Side-chain swaps in a nanobody against an Actinomycetes Aha1-like protein

The target is an Activator of Hsp90 ATPase homologue 1/2-like C-terminal domain-containing protein: MSTDVRLEHGPEGPVLHFTRRYPHSVERVWAALTEPERMSRWFPCEVEADLRVGGLITFRFGADDVDTAEITELDPPRVLAFTWGGEHLRWTVTPDGDGCVLRLENPVADPGWTANTAAGWDRCLHALAADLDGEELPDRTGPDEALTAHYREVLGPHPLPSPPGRG

The starting nanobody (VHH): QVQLVESGGGLVQAGGSLRLSCAASGFTSRFNSMRWYRQAPGKEREWVAAITMSGGSTYYADSVKGRFTISRDNAKNTVYLQMNSLKPEDTAVYYCNVRVRGPGFYLEDYWGQGTQVTVSA

Structure prediction before any mutation:
Amino acid sequence: MSTDVRLEHGPEGPVLHFTRRYPHSVERVWAALTEPERMSRWFPCEVEADLRVGGLITFRFGADDVDTAEITELDPPRVLAFTWGGEHLRWTVTPDGDGCVLRLENPVADPGWTANTAAGWDRCLHALAADLDGEELPDRTGPDEALTAHYREVLGPHPLPSPPGRG
Amino acid sequence: QVQLVESGGGLVQAGGSLRLSCAASGFTSRFNSMRWYRQAPGKEREWVAAITMSGGSTYYADSVKGRFTISRDNAKNTVYLQMNSLKPEDTAVYYCNVRVRGPGFYLEDYWGQGTQVTVSA
């Protein structure tokens, strides 16, 4: 189940759903998900965060290459939601026996990027699993053409990503 | 479809000026940055200037700092490179680049076909 992803076709467009089951406690997974120094280990960027509703998360890829997200929901150790690039992402962590289940909902504003988005999160979530297990796994966040092609096939018969503006 | 169309290249004498334009179409409103690169014959493509879409911050390679100015016209979805005090060393094909990044940290670069700038002694 470590690569469990689903595409929901909703009235406002496609929504990606990721599910990961961990043998780790809710608190351990929550810390990895919300502490900026931990996020920087499995995200492909330096992360700074003001962890409160209305606070900003900063994703820094370089001096001229910064994205921000705004926190819209924060209910430790269960829920973190934020807007990023016009998309509203929602993370949840729920108890499951001695472990937990991590879920991510990512509505995709431009359907032509669905497979790319799925591939990107797949790589991040694999890095998260490795970090939680104490393994050293470098996070590569550049395009993975093979993984993107895999998700294009699995998630639907859509053509290759269209140039932006057509989706 | 995504299109980047550069224009404004040409032949100019050293010390002269040119203004390059890059018109972007077929994009969503999710640009991260627009950039200029150049490639001289027999050399690797090199970065020249960048402008971010949020906040409009500008950045320049040392070799052009003080001589080139990057700017954006949001209404026209167009980025400009004003090149002043041109030198023969500025001779190159100039390329526009748009970088798109989004959730999941996906990254895609789009390139125009380029416009030739030739600076004669």

The site combined an aromatic patch with acidic residues. In the starting model, the binder's CDR3 rested against the target's Phe61, Trp84, Trp113 and Trp121, while binder Arg35 and Arg101 formed salt bridges with target Asp64 and Asp65, respectively. Numbering runs sequentially along each chain, without an antibody scheme. All structures and binding effects here were computed, not measured.

The first swap, S54V in CDR2, appeared to improve predicted binding greatly. Ser54 had no stable contact, whereas Val54 lay against the target's Thr68, Ala69 and Glu70 and hydrogen-bonded to Thr68 through its backbone. Binder Thr52 also engaged Thr68, and binder Arg35 gained a hydrogen bond to the backbone of target Asp64. Valine's branched side chain favors an extended backbone, which probably helped CDR2 settle against this target strand. This variant became the running best.

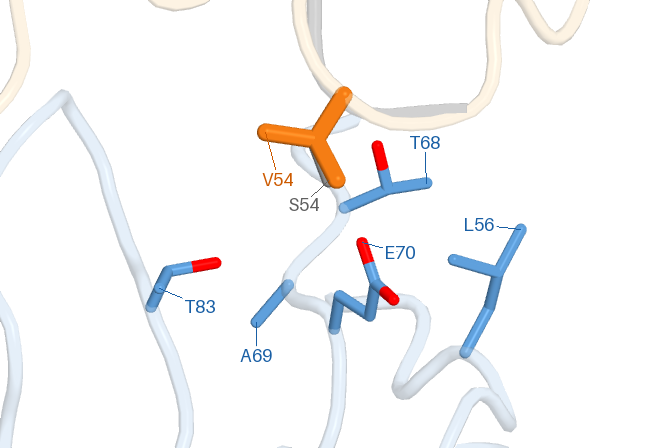
S54V near target Thr68, Ala69 and Glu70, with the old binder laid onto the new pose, the old side chain gray, the new one orange and target residues blue. Dashes in these pictures mark polar contacts in a single prediction; some don't hold up in repeat predictions, and the text doesn't count them.

Relative to the running best, E108Y in CDR3 made the predicted interaction weaker. Glu108 had leaned on the target's Trp113, and tyrosine kept that contact while also reaching Pro164 in the target's tail. The contacts don't explain the decline, and the swap was dropped.

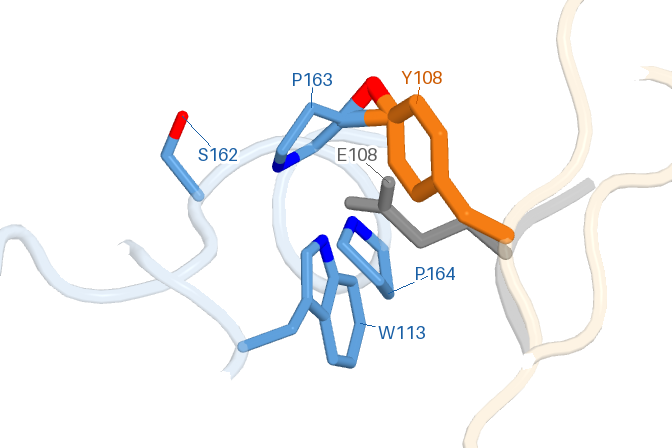
E108Y beside target Trp113 and Pro164.

G102L, also in CDR3, was a probable improvement in the model. Glycine had made no lasting contact, while leucine nestled against the target's Trp113 and Asn116, plausibly covering exposed surface with a nonpolar group. The binder's Arg30 gained a salt bridge to target Glu87, and its Asn32 a hydrogen bond to Asp67. In exchange, binder Arg101 lost a salt bridge to Asp67, and binder Phe105 left target Phe43 and Phe61. The running best now carried S54V and G102L.

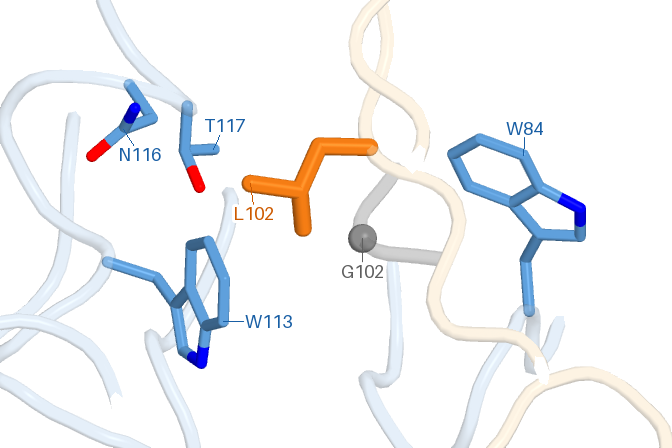
G102L with target Trp84, Trp113, Asn116 and Thr117.

According to the prediction, R101L made the binder much worse at holding the target. Arg101 in CDR3 had done two jobs, lying against the target's Phe61 and Trp84 and pairing with its Asp65. Leucine kept only the aromatic contacts, and the backbone hydrogen bond from binder Gly104 to target Arg123 also went. Leaving Asp65 without a polar partner here was the likely cost, and arginine stayed.

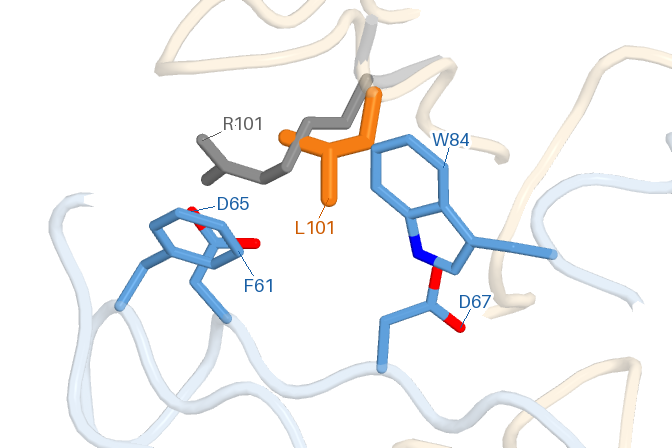
R101L among target Phe61, Asp65 and Trp84.

P103L appeared to impair binding in the model and was discarded. Leucine touched the same target residues as this CDR3 proline: Trp84, Gly120 and Trp121. Around it, though, the binder's Arg101, Gly104 and Phe105 lost their respective contacts with target Trp84, Arg123 and Gly142. Proline's compact, rigid ring may have been keeping those neighbors in position.

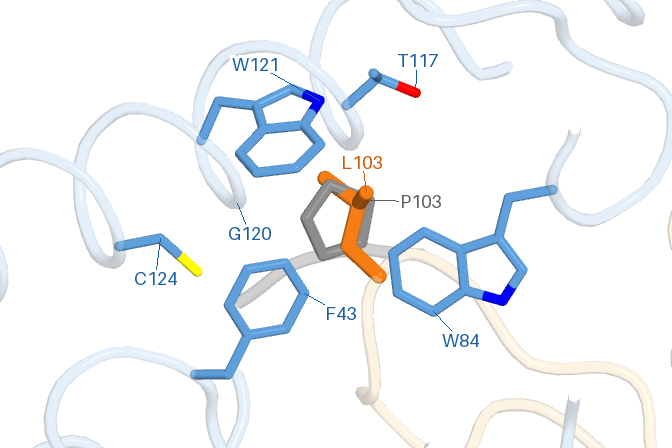
P103L near target Trp84, Gly120 and Trp121.

Compared with the running best, R99Y in CDR3 left the predicted interaction neither stronger nor weaker. Arg99 had formed a salt bridge with the target's Asp65. Tyrosine instead lay against that aspartate and hydrogen-bonded both to it and to the backbone of target Val66. That looked like an even trade, and it was not adopted.

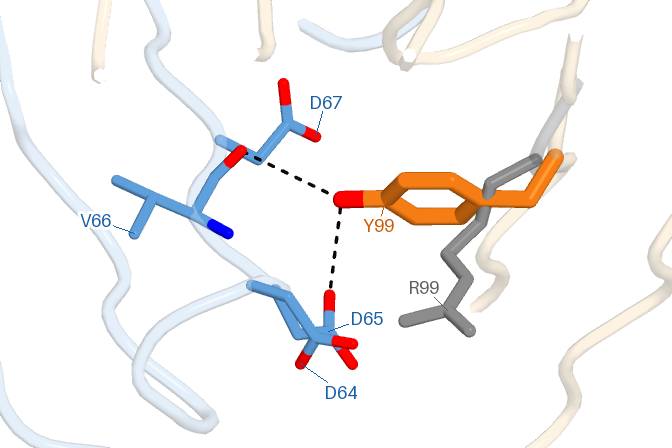
R99Y alongside target Asp64, Asp65 and Val66.

The model rated Y59R in CDR2 a probable impairment. Arginine kept the tyrosine's contact with target Val66 and added a hydrogen bond to the backbone of Ala63, but it also came close to the target's Arg60. Repulsion between the like charges may have outweighed the new bond, so even this acidic region did not welcome arginine everywhere. Tyr59 remained.

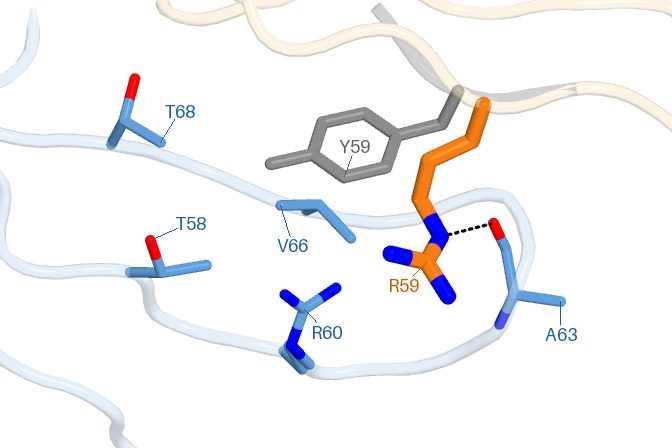
Y59R with target Arg60, Ala63 and Val66.

R99F was predicted to leave the binder far worse at holding the target, and was rejected. Phenylalanine pressed against target Asp65 with neither arginine's charge nor tyrosine's hydroxyl to satisfy it. The binder's Arg101, Leu102 and Gly104 also lost contact with target Trp84, Asn116 and Arg123, respectively. The contrast with tyrosine suggested that a ring covering this carboxylate needed to offer it a hydrogen bond.

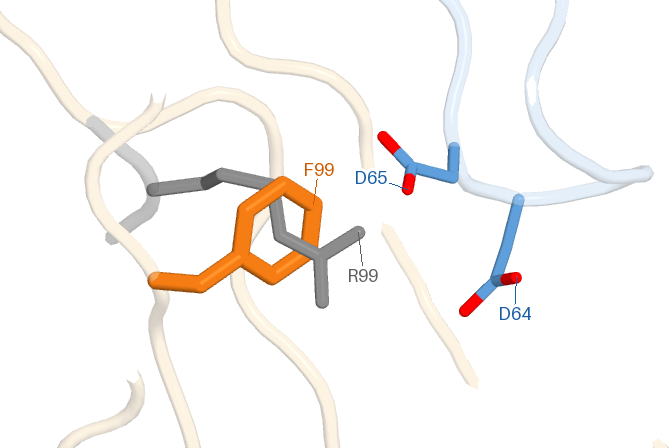
R99F beside target Asp64 and Asp65.

P103Y appeared to weaken modelled binding. Tyrosine kept the target's Trp84 and Trp121, gave up Gly120, reached Leu89 and Thr117, and hydrogen-bonded to Glu87. Yet the binder's Arg101, Gly104 and Phe105 lost the same contacts as with leucine. That repeated pattern suggested that loop shape mattered more here than extra reach, and proline was kept.

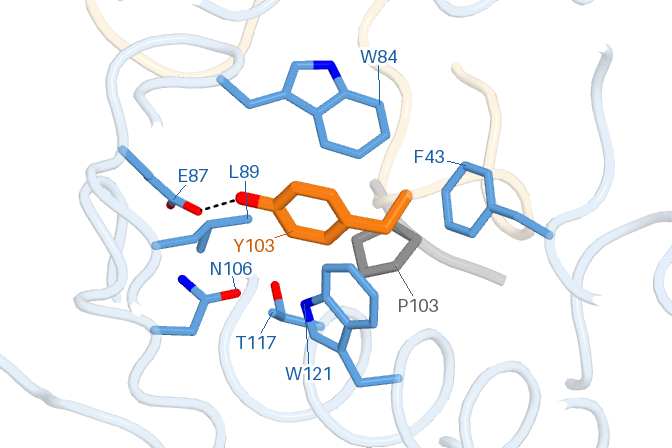
P103Y among target Trp84, Glu87, Leu89, Thr117 and Trp121.

Against the running best, T52S in CDR2 made the computed interaction much weaker. Serine preserved the hydrogen bond to target Thr68 and added one to the backbone of Val66, but lost threonine's snug fit against Asp67 and Thr68. The missing methyl group was the likely cause, since the extra hydrogen bond did not compensate. Thr52 stayed.

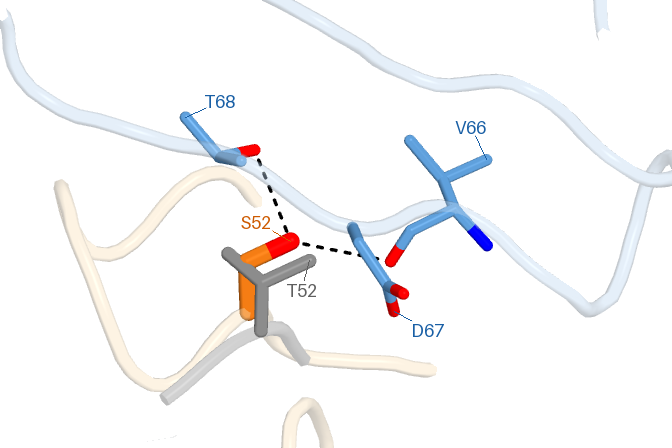
T52S next to target Val66, Asp67 and Thr68.

R101H came out of the prediction as a probable wash. Histidine retained the contacts with target Phe61 and Trp84, and replaced the salt bridge to Asp65 with a hydrogen bond and close contact. Set beside leucine, this implied that a polar partner for Asp65 could suffice without a full salt bridge. The running best was unchanged.

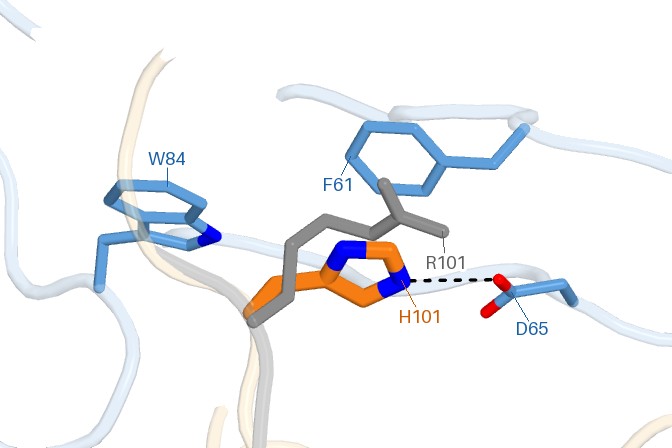
R101H with target Phe61, Asp65 and Trp84.

According to the prediction, Y110R at the end of CDR3 made the binder no better or worse at holding the target. Tyr110 had touched Arg166 in the target's tail, while the arginine found no consistent partner. That peripheral contact apparently contributed little, and the swap was not carried forward.

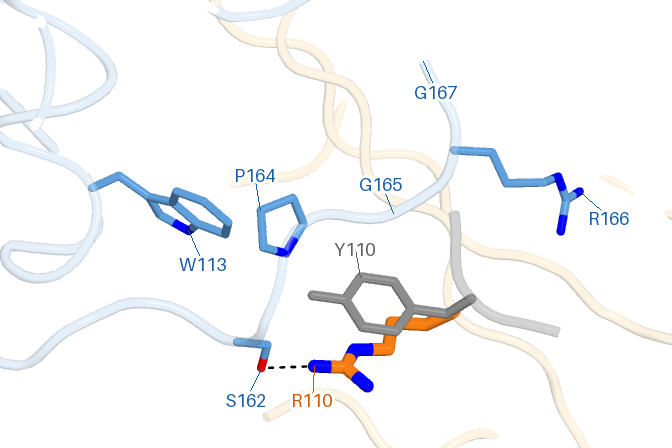
Y110R near target Pro164 and Arg166.

S29L in CDR1 appeared to impair predicted binding severely. Serine had only grazed the target's Ala109 and Asp110. Leucine made firmer contact with both, but the binder shifted, breaking the salt bridge from its Arg30 to target Glu87 and the hydrogen bond from its Asn32 to Asp67. Contacts regained by binder Arg101 and Phe105 did not make up for this. There was probably too little room for leucine, and serine remained.

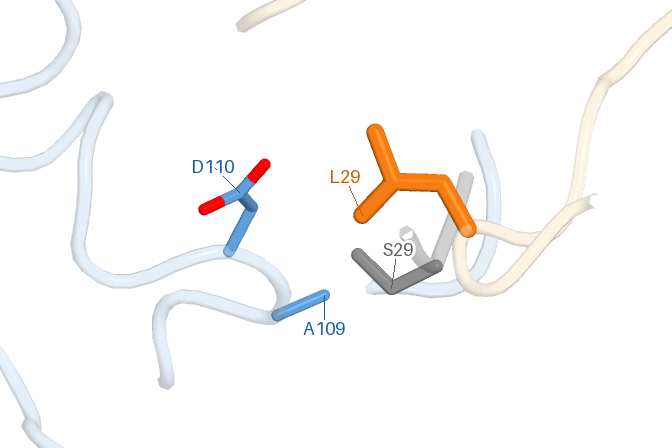
S29L beside target Ala109 and Asp110.

Relative to the running best, R101F made the modelled interaction far weaker and was set aside. Phenylalanine kept arginine's contacts with target Phe61 and Trp84 but offered Asp65 nothing. With leucine also faring badly and histidine holding level, polarity looked more important here than ring shape.

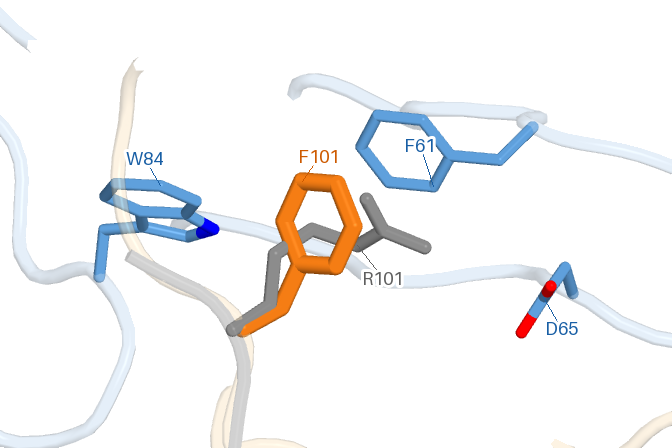
R101F amid target Phe61, Asp65 and Trp84.

For R99A, the computed verdict was a probable wash. Alanine gave up the salt bridge to target Asp65 and made no stable contact of its own, while binder Pro103 picked up target Thr117. The bridge thus seemed dispensable, perhaps because binder Arg101 already served Asp65. Phenylalanine's problem was more likely covering the charge with a nonpolar ring than removing the arginine. Arg99 was retained.

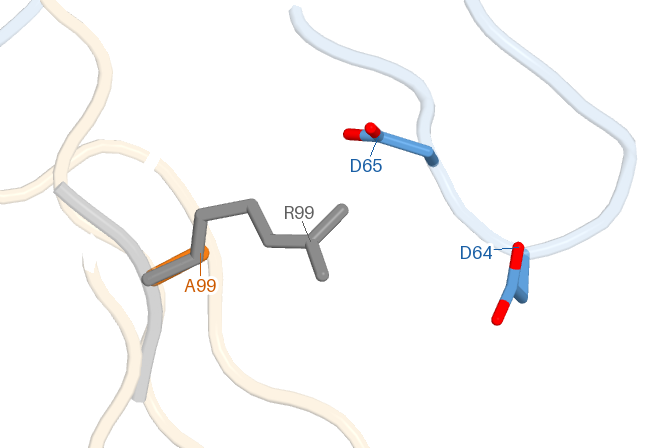
R99A near target Asp64 and Asp65.

By the prediction, G55R in CDR2 made the binder better at holding the target. The glycine had only brushed target Leu56 and Thr68. Arginine stretched along the target's Leu56 and Glu70 and hydrogen-bonded to the backbone of its Gly54. A long side chain with a polar tip seemed to suit this mixed surface, although no salt bridge to Glu70 was seen. G55R joined the running best.

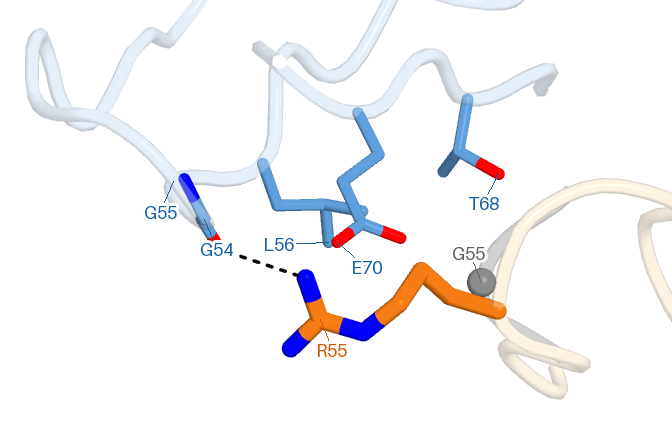
G55R with target Gly54, Leu56 and Glu70.

V54T appeared to have no real effect on predicted binding. Threonine kept valine's contacts with target Thr68, Ala69 and Glu70, including the backbone hydrogen bond, and added a bond to the Thr68 backbone. Since serine had done much worse than valine, the shared branched shape probably counted for more than a hydroxyl. Valine stayed.

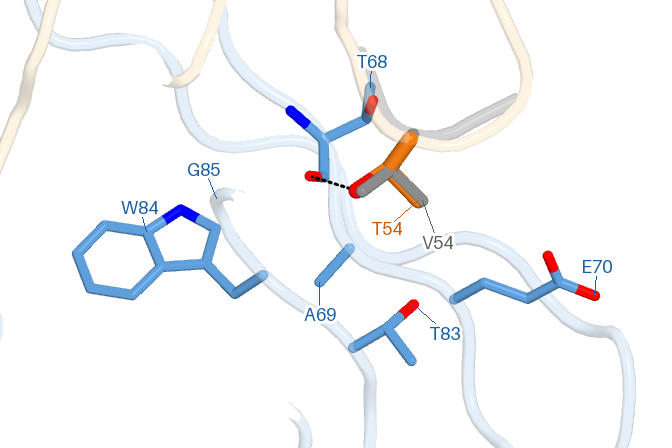
V54T against target Thr68, Ala69 and Glu70.

The best design overall carried S54V, G102L and G55R. It was predicted to bind far better than the start, with a confidently modelled interface.

Its sequence: QVQLVESGGGLVQAGGSLRLSCAASGFTSRFNSMRWYRQAPGKEREWVAAITMVRGSTYYADSVKGRFTISRDNAKNTVYLQMNSLKPEDTAVYYCNVRVRLPGFYLEDYWGQGTQVTVSA

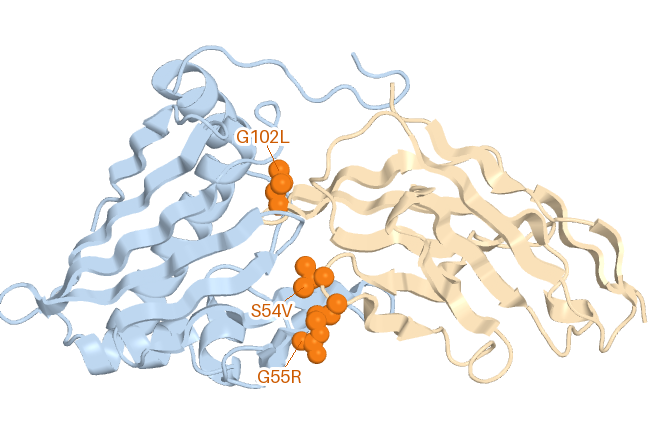
The final complex, with the target pale blue, the binder pale orange and the side chains that differ from the start as orange spheres.

For this target, the predictions favor a CDR2 fitted closely to the strand from Asp67 to Glu70. That means threonine at binder position 52, a small branched residue (valine or threonine) at 54, and arginine at 55 reaching toward target Leu56. In CDR3, they favor arginine or histidine at 101, touching the target's Phe61 and Trp84 while bonding to Asp65. They also favor leucine at 102 against target Trp113 and proline at 103 against Trp84 and Trp121. Binder positions 99 and 110 look more forgiving.

The predictions argue against placing large nonpolar side chains beside target Asp65 or a positive charge near target Arg60. On the binder, they also disfavor extra bulk at 29 or 103 and tyrosine at 108. New contacts were often not worth having when they came at the expense of those nearby.